# Fitting a nanobody to a helical patch on APE_1986.1

How does a binder cover an exposed tryptophan surrounded by glutamates and arginines? Burying the ring is usually favorable, but nearby charges that lose their water need new partners. That is the problem posed by this mostly helical site on APE_1986.1, an uncharacterized protein from Aeropyrum pernix.

Target sequence: MRALIFGRFQPFHKGHLSIVKWAFERGYSELVFLVGMASENYTPRNPFTAGERIEMIRLSFLDAGLPLEKAITATIRTLETSIGSVYYVLSYVPRVDTILTRNPVIAKIFLDAGVNVERPPLFNRDEWRGEKIRMWIARGDDRWRSTVTPSTARFIEEIGGVERIRWSLASD

Starting nanobody: QLQLVESGGGLVQAGGSLRLSCTASGSTTVMGWFRQGPGKEREFVAYIILRLRATYYADSVKGRFTISRDNAKNTLYLQMNSLKSEDTAVYYCAAESPTRPAVIVWGKGTRVTVSS

Backbone model:
């Protein structure tokens, strides 16, 4: 049974990983990660490339001891919110049985298109939000390191991602 | 403490070239250039991550400008080729503070004017 997780993953963080762990405990055998806004990178909202985000997913699986062979990754240049986009989204991924989302508009759109939807639990950690994590990087607040897995944090540093956000992508 | 001294600004005709220099008084991890055109916000131009020897450029200058560093002289350069009128700005050398991450130390700036 395959679940679809659709997001920007900017970066892939512990909130995403918590959903992954829950999904495997729920009985899903494989997860499809659809990386949205895949052609946008080096911007304030999308600082990391699609390839870098895919690497973060892989590193997070390894750090958590999760089997890489159960992760399938795909990319899409999507408009994220219309009924027409369900079939467009599904054309970019292998077969999926269920979408995992907490967004009630997305849930309704996929249900109306005949796709199963499941709502994962809310992992209510204030720091596990992409916007906040990017803000902490921009401001030199090292708390961002604890919001991602250790190998993901090192990867972000090794690609110059911290400097990318601080120097090239800061906005007032 | 860390001080940045810029030089090399001036008047140049469109299509011409100019080389900016910035000498740092101490160690840093990242150096770069920003600019502020008339009536505009200060904008990123280029930076270099010294440890990685990795360079990054704003789209507006990519292919025309080259950032480089002479480690022995602790000097940063910006080679500006194929200059356009929109490159007219005050150019600021910038460096990462050695003691406070995400605090950028600024030079006083050097003016570049591109005449048509």
């Amino acid at each position: 049974m395959r679940a679809l997780i659709f997001g920007r993953f900017q970066p892939f963080h512990k909130g995403h990983l918590s959903i992954v762990k829950w999904a495997f405990e729920r009985g899903y055998s494989e997860l499809v990660f659809l990386v949205g806004m895949a052609s946008e990178n080096y911007t304030p909202r999308n600082p990391f490339t699609a390839g870098e985000r895919i690497e973060m997913i892989r590193l997070s699986f390894l750090d958590a001891g999760l089997p890489l062979e159960k992760a399938i990754t795909a990319t899409i240049r999507t408009l994220e919110t219309s009924i027409g986009s369900v079939y467009y989204v599904l054309s970019y991924v292998p077969r999926v049985d269920t979408i995992l989302t907490r967004n009630p508009v997305i849930a309704k759109i996929f249900l109306d298109a005949g796709v199963n939807v499941e709502r994962p639990p809310l992992f209510n950690r204030d720091e596990w939000r992409g916007e906040k994590i990017r803000m902490w990087i921009a401001r030199g607040d090292d708390r961002w390191r604890s919001t991602v897995t250790p190998s993901t944090a090192r990867f972000i540093e090794e690609i110059g991602g911290v400097e990318r956000i601080r120097w090239s992508l800061a906005s007032d | 403490q860390l001080q940045l001294v810029e030089s090399g600004g001036g008047l140049v005709q469109a299509g011409g070239s100019l080389r900016l220099s910035c000498t740092a008084s101490g160690s840093t991890t990242v150096m770069g250039w920003f600019r502020q055109g008339p009536g505009k916000e200060r904008e990123f131009v280029a930076y270099i991550i010294l440890r990685l020897r990795a360079t990054y450029y704003a789209d507006s200058v990519k292919g025309r400008f080259t950032i480089s560093r002479d480690n022995a002289k602790n000097t940063l350069y910006l080679q500006m080729n194929s200059l356009k009128s929109e490159d007219t700005a005050v150019y600021y050398c910038a460096a990462e503070s050695p003691t406070r991450p995400a605090v950028i130390v600024w030079g006083k700036g050097t003016r570049v004017t591109v005449s048509s």

Every structure here is predicted, and every statement about binding is computed from those structures rather than measured. Numbering runs sequentially along each chain, with no antibody scheme, and residues belong to the nanobody unless assigned to the target. Each variant is made from the parent, the best design so far.

In the starting model, Val30, Phe34, Phe44, Tyr47, Ala94 and Ile104 gather around target Trp167. Glu96 forms a hydrogen bond with that tryptophan and a salt bridge with target Arg166.

## The framework face

Replacing tyrosine 47 with asparagine and alanine 94 with valine is predicted to impair binding. In the parent, framework Tyr47 lies against target Glu163, Trp167 and Ser168 and hydrogen-bonds to the backbone of target Arg164, while Ala94 meets the tryptophan from the base of CDR3, the third binding loop. The variant has no reliable docked structure. Lost aromatic surface or crowding by valine could be responsible.

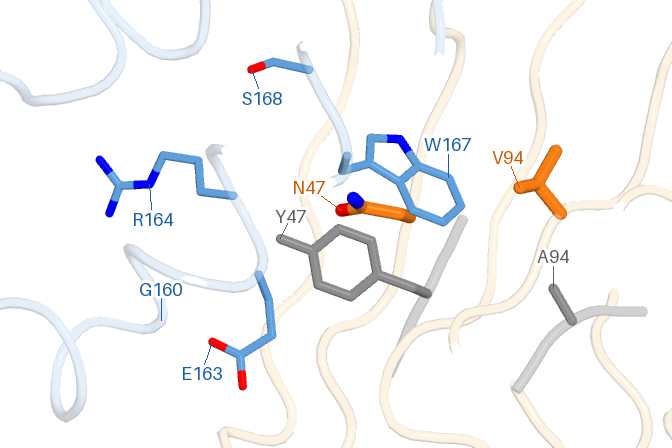
Tyrosine 47 to asparagine and alanine 94 to valine near target Glu163, Arg164 and Trp167, with old side chains gray, new ones orange and target residues blue. Only one of the repeated predictions is pictured each time, with dashes for its possible hydrogen bonds; only those that persist from model to model count as bonds in the text.

A variant combining tyrosine 47 to valine with glutamate 96 to aspartate is expected to be a weaker binder. It too cannot be placed with confidence. Valine lacks the tyrosine's ring and hydroxyl, and aspartate shortens the reach from CDR3 toward target Arg166, so either replacement may contribute.

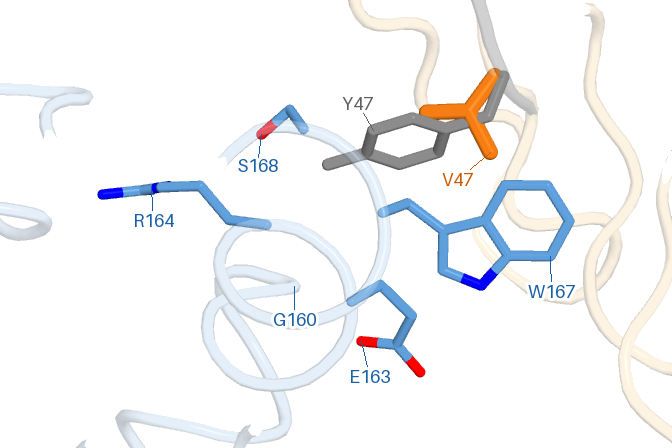
Tyrosine 47 to valine, overlaid on the parent's pose beside target Glu163, Arg164, Trp167 and Ser168.

Together, leucine 52 to asparagine in CDR2 and proline 101 to tyrosine in CDR3 are predicted to be damaging. Leu52 only grazes target Glu158 and Gly160, as Pro101 does target Arg166. Such light contacts do not explain the result, and the variant's binding geometry is uncertain.

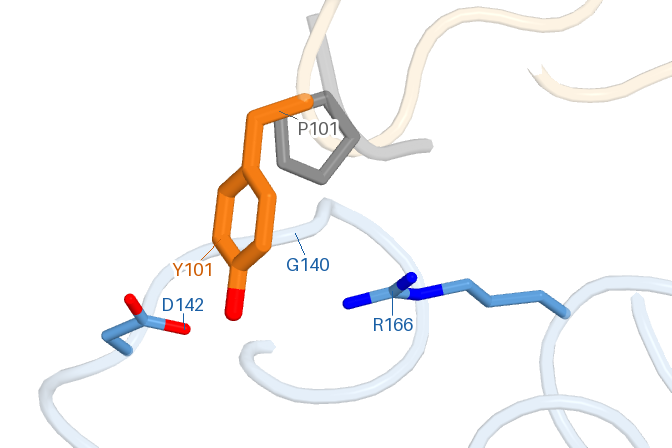
Proline 101 to tyrosine, superimposed on the parent's pose near target Gly140, Asp142 and Arg166.

Pairing methionine 31 to isoleucine with arginine 51 to glutamate is predicted to impair binding. Met31, at the end of CDR1, brushes target Trp167, and Arg51 in CDR2 just reaches target Glu157 and Glu158. A glutamate facing those acids could be repelled, but without a dependable pose or separate replacements this remains an inference. The starting design is still the parent.

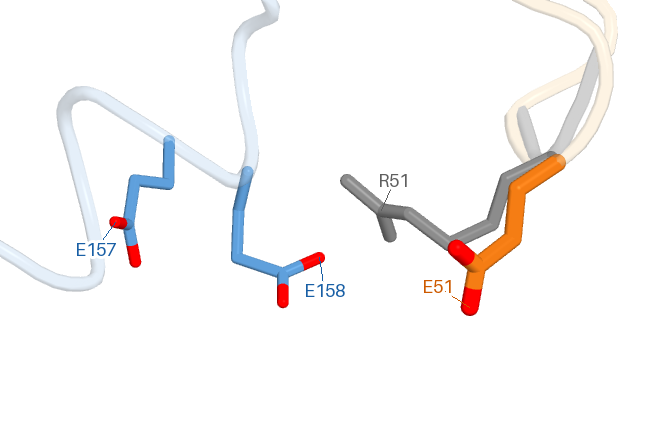
Arginine 51 to glutamate, overlaid on the parent's pose next to target Glu157 and Glu158.

## The CDR3 loop

Threonine 99 to serine is predicted to be highly advantageous, and this variant becomes the parent. Neither residue keeps a steady contact with the target, yet the nanobody shifts position. Phe34 gains packing against target Ala170 and Ser171, and Arg51 forms a salt bridge with target Glu163. In exchange, Phe44 leaves target Ser168, and Tyr47 loses its packing with target Glu163 and its backbone hydrogen bond to target Arg164. Removing a methyl group may let the loop settle differently, showing how a residue outside the interface can influence it.

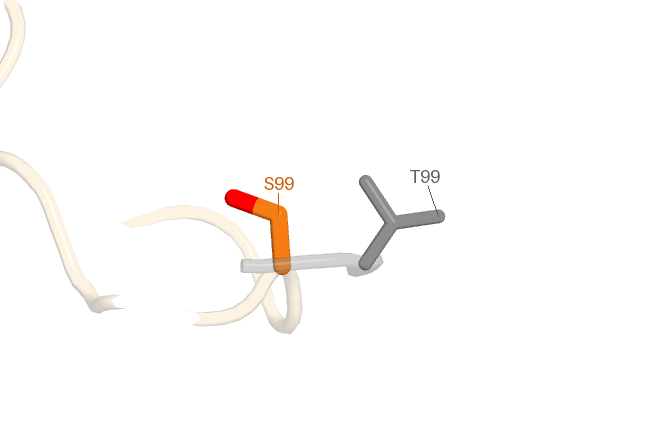
Threonine 99 to serine, with no target residue near enough to draw.

With glutamate 96 to aspartate alone, the nanobody is expected to be a much weaker binder. Glu96 rests against target Arg166 and Trp167, pairing with the arginine's charge and hydrogen-bonding to the tryptophan. Asp96 hardly reaches either, while Ala102 loses its packing with target Arg166 and Trp106 with target Ala170. The charge is unchanged, so the missing methylene group probably leaves the carboxylate short of its partners.

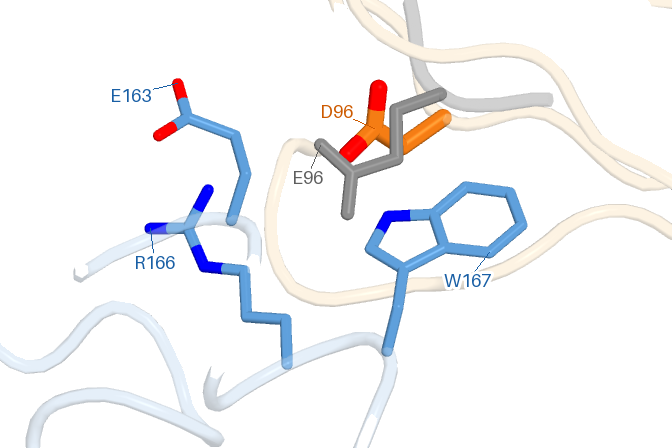
Glutamate 96 to aspartate beside target Glu163, Arg166 and Trp167.

Serine 97 to alanine with alanine 102 to proline is predicted to improve binding, and both are carried forward. Position 97 has no lasting target contact before or after. Where Ala102 packs only against target Arg166, Pro102 also covers target Arg139 and Gly140. The proline ring adds surface and may stiffen the loop, although its contribution cannot be separated from that of Ala97.

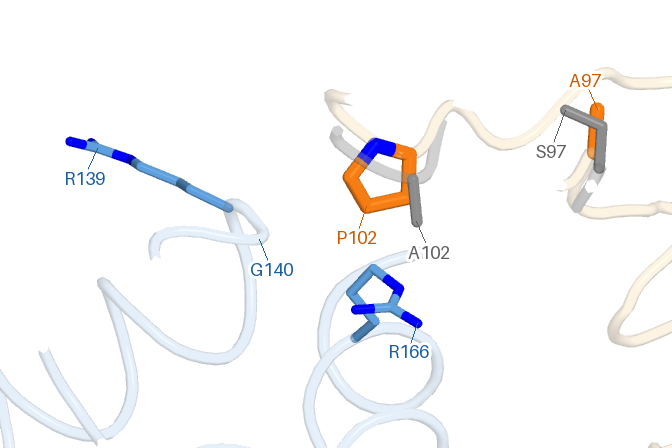
Alanine 102 to proline and serine 97 to alanine, with target Arg139, Gly140 and Arg166.

Changing arginine 100 to serine is predicted to be tolerated, with no clear gain, so the parent stays. The salt bridge from Arg100 to target Asp142 disappears, and serine makes no steady contact in its place. This ion pair may contribute little because water serves both charges nearly as well.

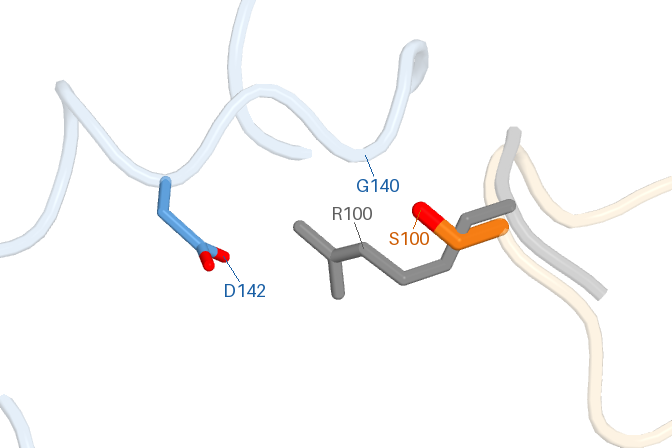
Arginine 100 to serine near target Gly140 and Asp142.

## The tryptophan pocket and surrounding loops

The combination of leucine 52 to histidine and isoleucine 104 to tryptophan is predicted to be severely damaging. In the parent, Leu52 skims target residues Glu158 to Gly160, and Ile104, late in CDR3, presses against target Trp167. No convincing arrangement emerges for the variant. A bulky indole could crowd the space the target's tryptophan needs, though the histidine may share the blame.

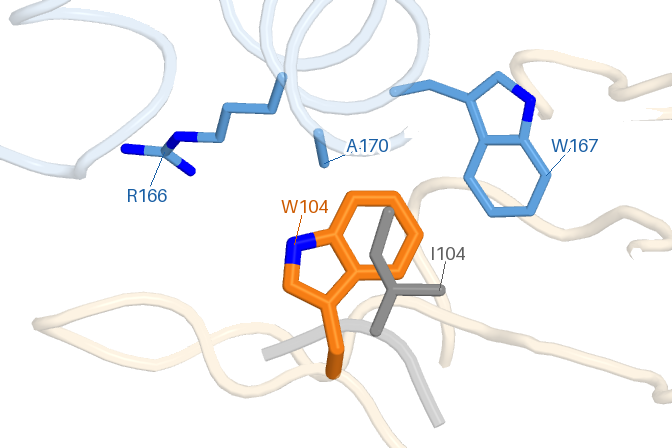
Isoleucine 104 to tryptophan beside target Arg166, Trp167 and Ala170.

Threonine 28 to valine in CDR1 and arginine 53 to glycine in CDR2 are together predicted to leave binding about the same. Neither position engages the target steadily in either design, which fits their tolerance of new chemistry. The replacements are not kept.

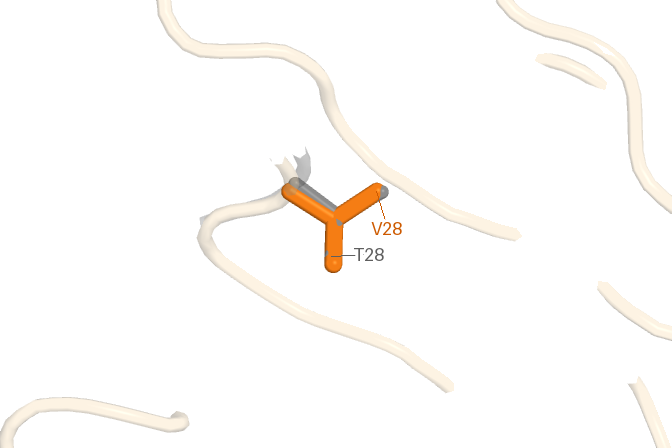
Threonine 28 to valine, with no target residue within drawing distance.

Arginine 100 to glutamine is expected to be neutral for binding, and the parent is retained. Glutamine gives up the salt bridge with target Asp142 and only brushes target Gly140. As with serine, the result suggests that the positive charge here is dispensable.

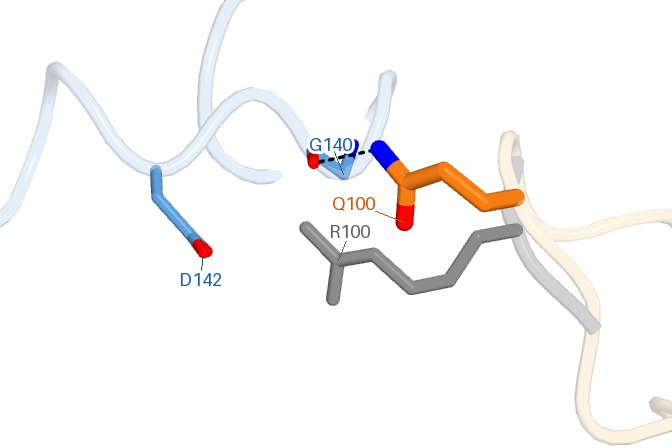
Arginine 100 to glutamine near target Gly140 and Asp142.

Changing glycine 32 to methionine, just after CDR1, is predicted to impair binding greatly. Gly32 lies at the edge of contact with target Trp167, and the variant cannot be docked reliably. Glycine's value may be the room it leaves, which a long side chain would take from the target's ring.

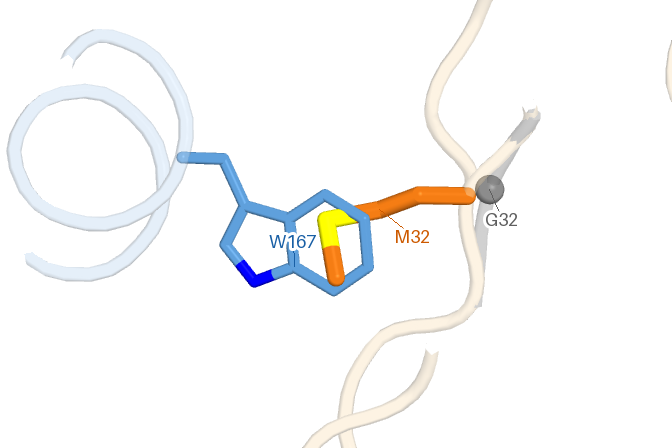
Glycine 32 to methionine, superimposed on the parent's pose beside target Trp167.

The variant carrying arginine 51 to glycine is expected to be a far weaker binder. Arg51 hydrogen-bonds to the backbone of target Glu157 and forms a salt bridge with target Glu163, and glycine does neither. A long, positive side chain appears to anchor CDR2 on this acidic stretch, and glycine may also loosen the loop. The contrast with Arg100 suggests that salt bridges can differ widely in worth.

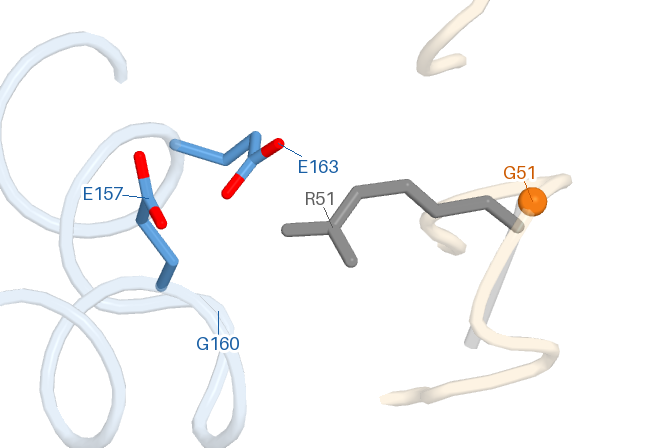
Arginine 51 to glycine with target Glu157, Gly160 and Glu163.

Alanine 94 to glycine is predicted to be damaging. The alanine methyl group sits against target Trp167, whereas glycine scarcely meets the ring. Even this small deletion probably leaves a gap in the pocket.

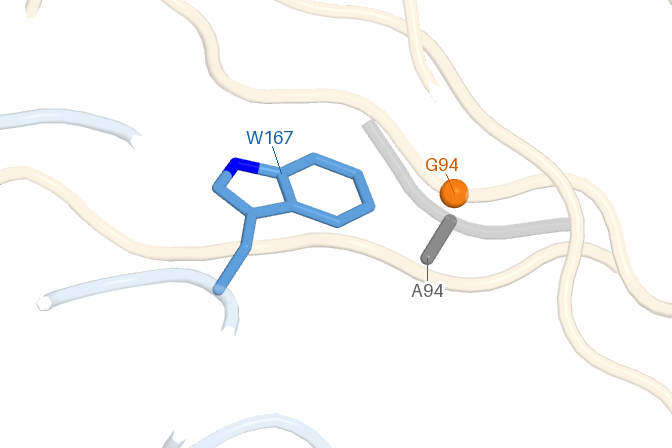
Alanine 94 to glycine next to target Trp167.

## The charged rim

Combining leucine 50 to valine with arginine 100 to serine is predicted to impair binding sharply. Position 50, in CDR2, makes no steady target contact with either side chain, and Ser100 keeps only a faint touch on target Asp142 in place of the salt bridge. Arg51, however, loses its salt bridge to target Glu163. Since Ser100 alone is tolerated in this same parent, suspicion falls on Val50, alone or in combination. Its branching close to the backbone may misalign the neighboring arginine.

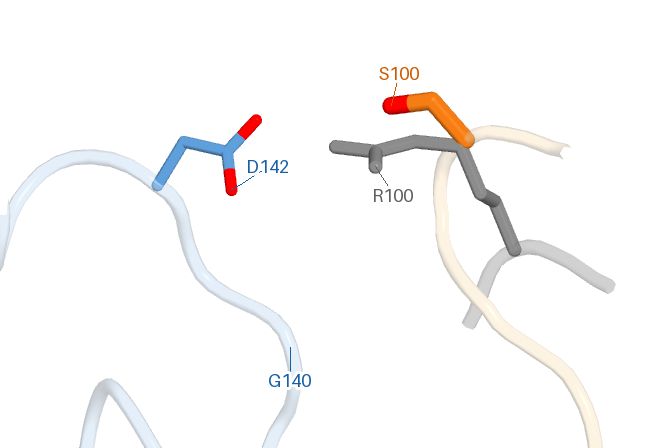
Arginine 100 to serine in the paired variant, with target Gly140 and Asp142.

Proline 102 to asparagine is predicted to be very damaging. Proline fits against target Arg139, Gly140 and Arg166, but asparagine retains only the glycine contact. The salt bridge from Arg100 to target Asp142 also breaks, though the replacements at position 100 suggest that this matters little by itself. Lost packing and a more flexible loop are likelier causes.

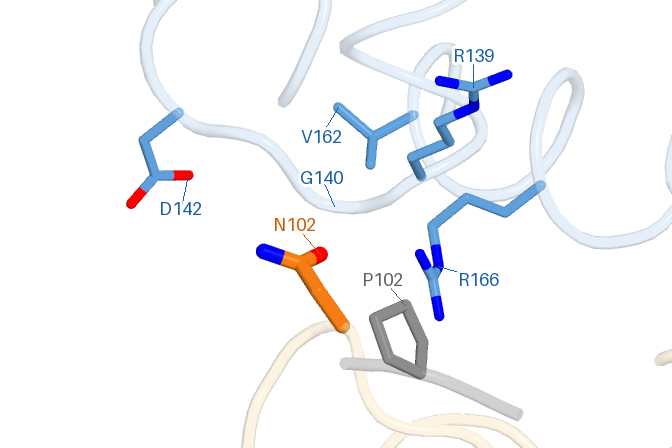
Proline 102 to asparagine among target Arg139, Gly140, Asp142 and Arg166.

## The whole interface

The best design carries threonine 99 to serine, serine 97 to alanine and alanine 102 to proline. It is expected to be a much stronger binder than the starting nanobody, although its interface is modelled with only moderate confidence.

Final sequence: QLQLVESGGGLVQAGGSLRLSCTASGSTTVMGWFRQGPGKEREFVAYIILRLRATYYADSVKGRFTISRDNAKNTLYLQMNSLKSEDTAVYYCAAEAPSRPPVIVWGKGTRVTVSS

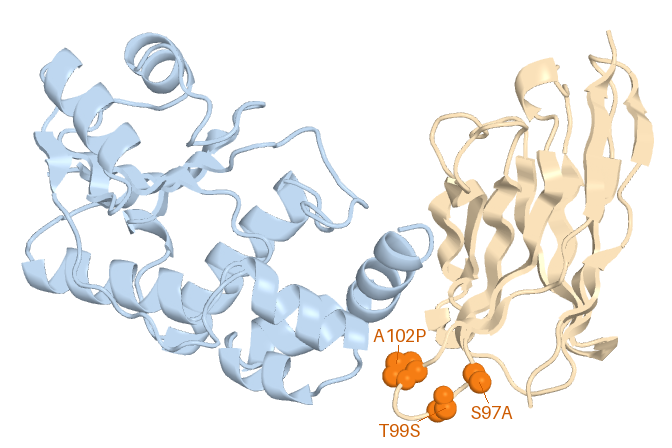
The final complex, with the target pale blue, the nanobody pale orange and side chains that differ from the start shown as orange spheres.

The predictions favor a snug, largely nonpolar pocket for target Trp167, lined by aromatic Phe34 and Tyr47 and aliphatic Val30, Ala94 and Ile104. Size appears to matter closely, with glycine preferred to methionine at position 32 and alanine to glycine at position 94. Variants that remove the ring at position 47 or enlarge position 104 fare poorly, though each also carries another replacement.

Around the pocket, the models favor charges with enough reach: glutamate at position 96 for target Arg166 and Trp167, and arginine at position 51 for target Glu163. In CDR3 they prefer serine at 99 and proline at 102, while positions 28, 53 and 100 accept the replacements tried. They argue against crowding the pocket, shortening Glu96, removing the proline ring at 102, or disturbing Arg51, whether directly or through its neighbor Leu50.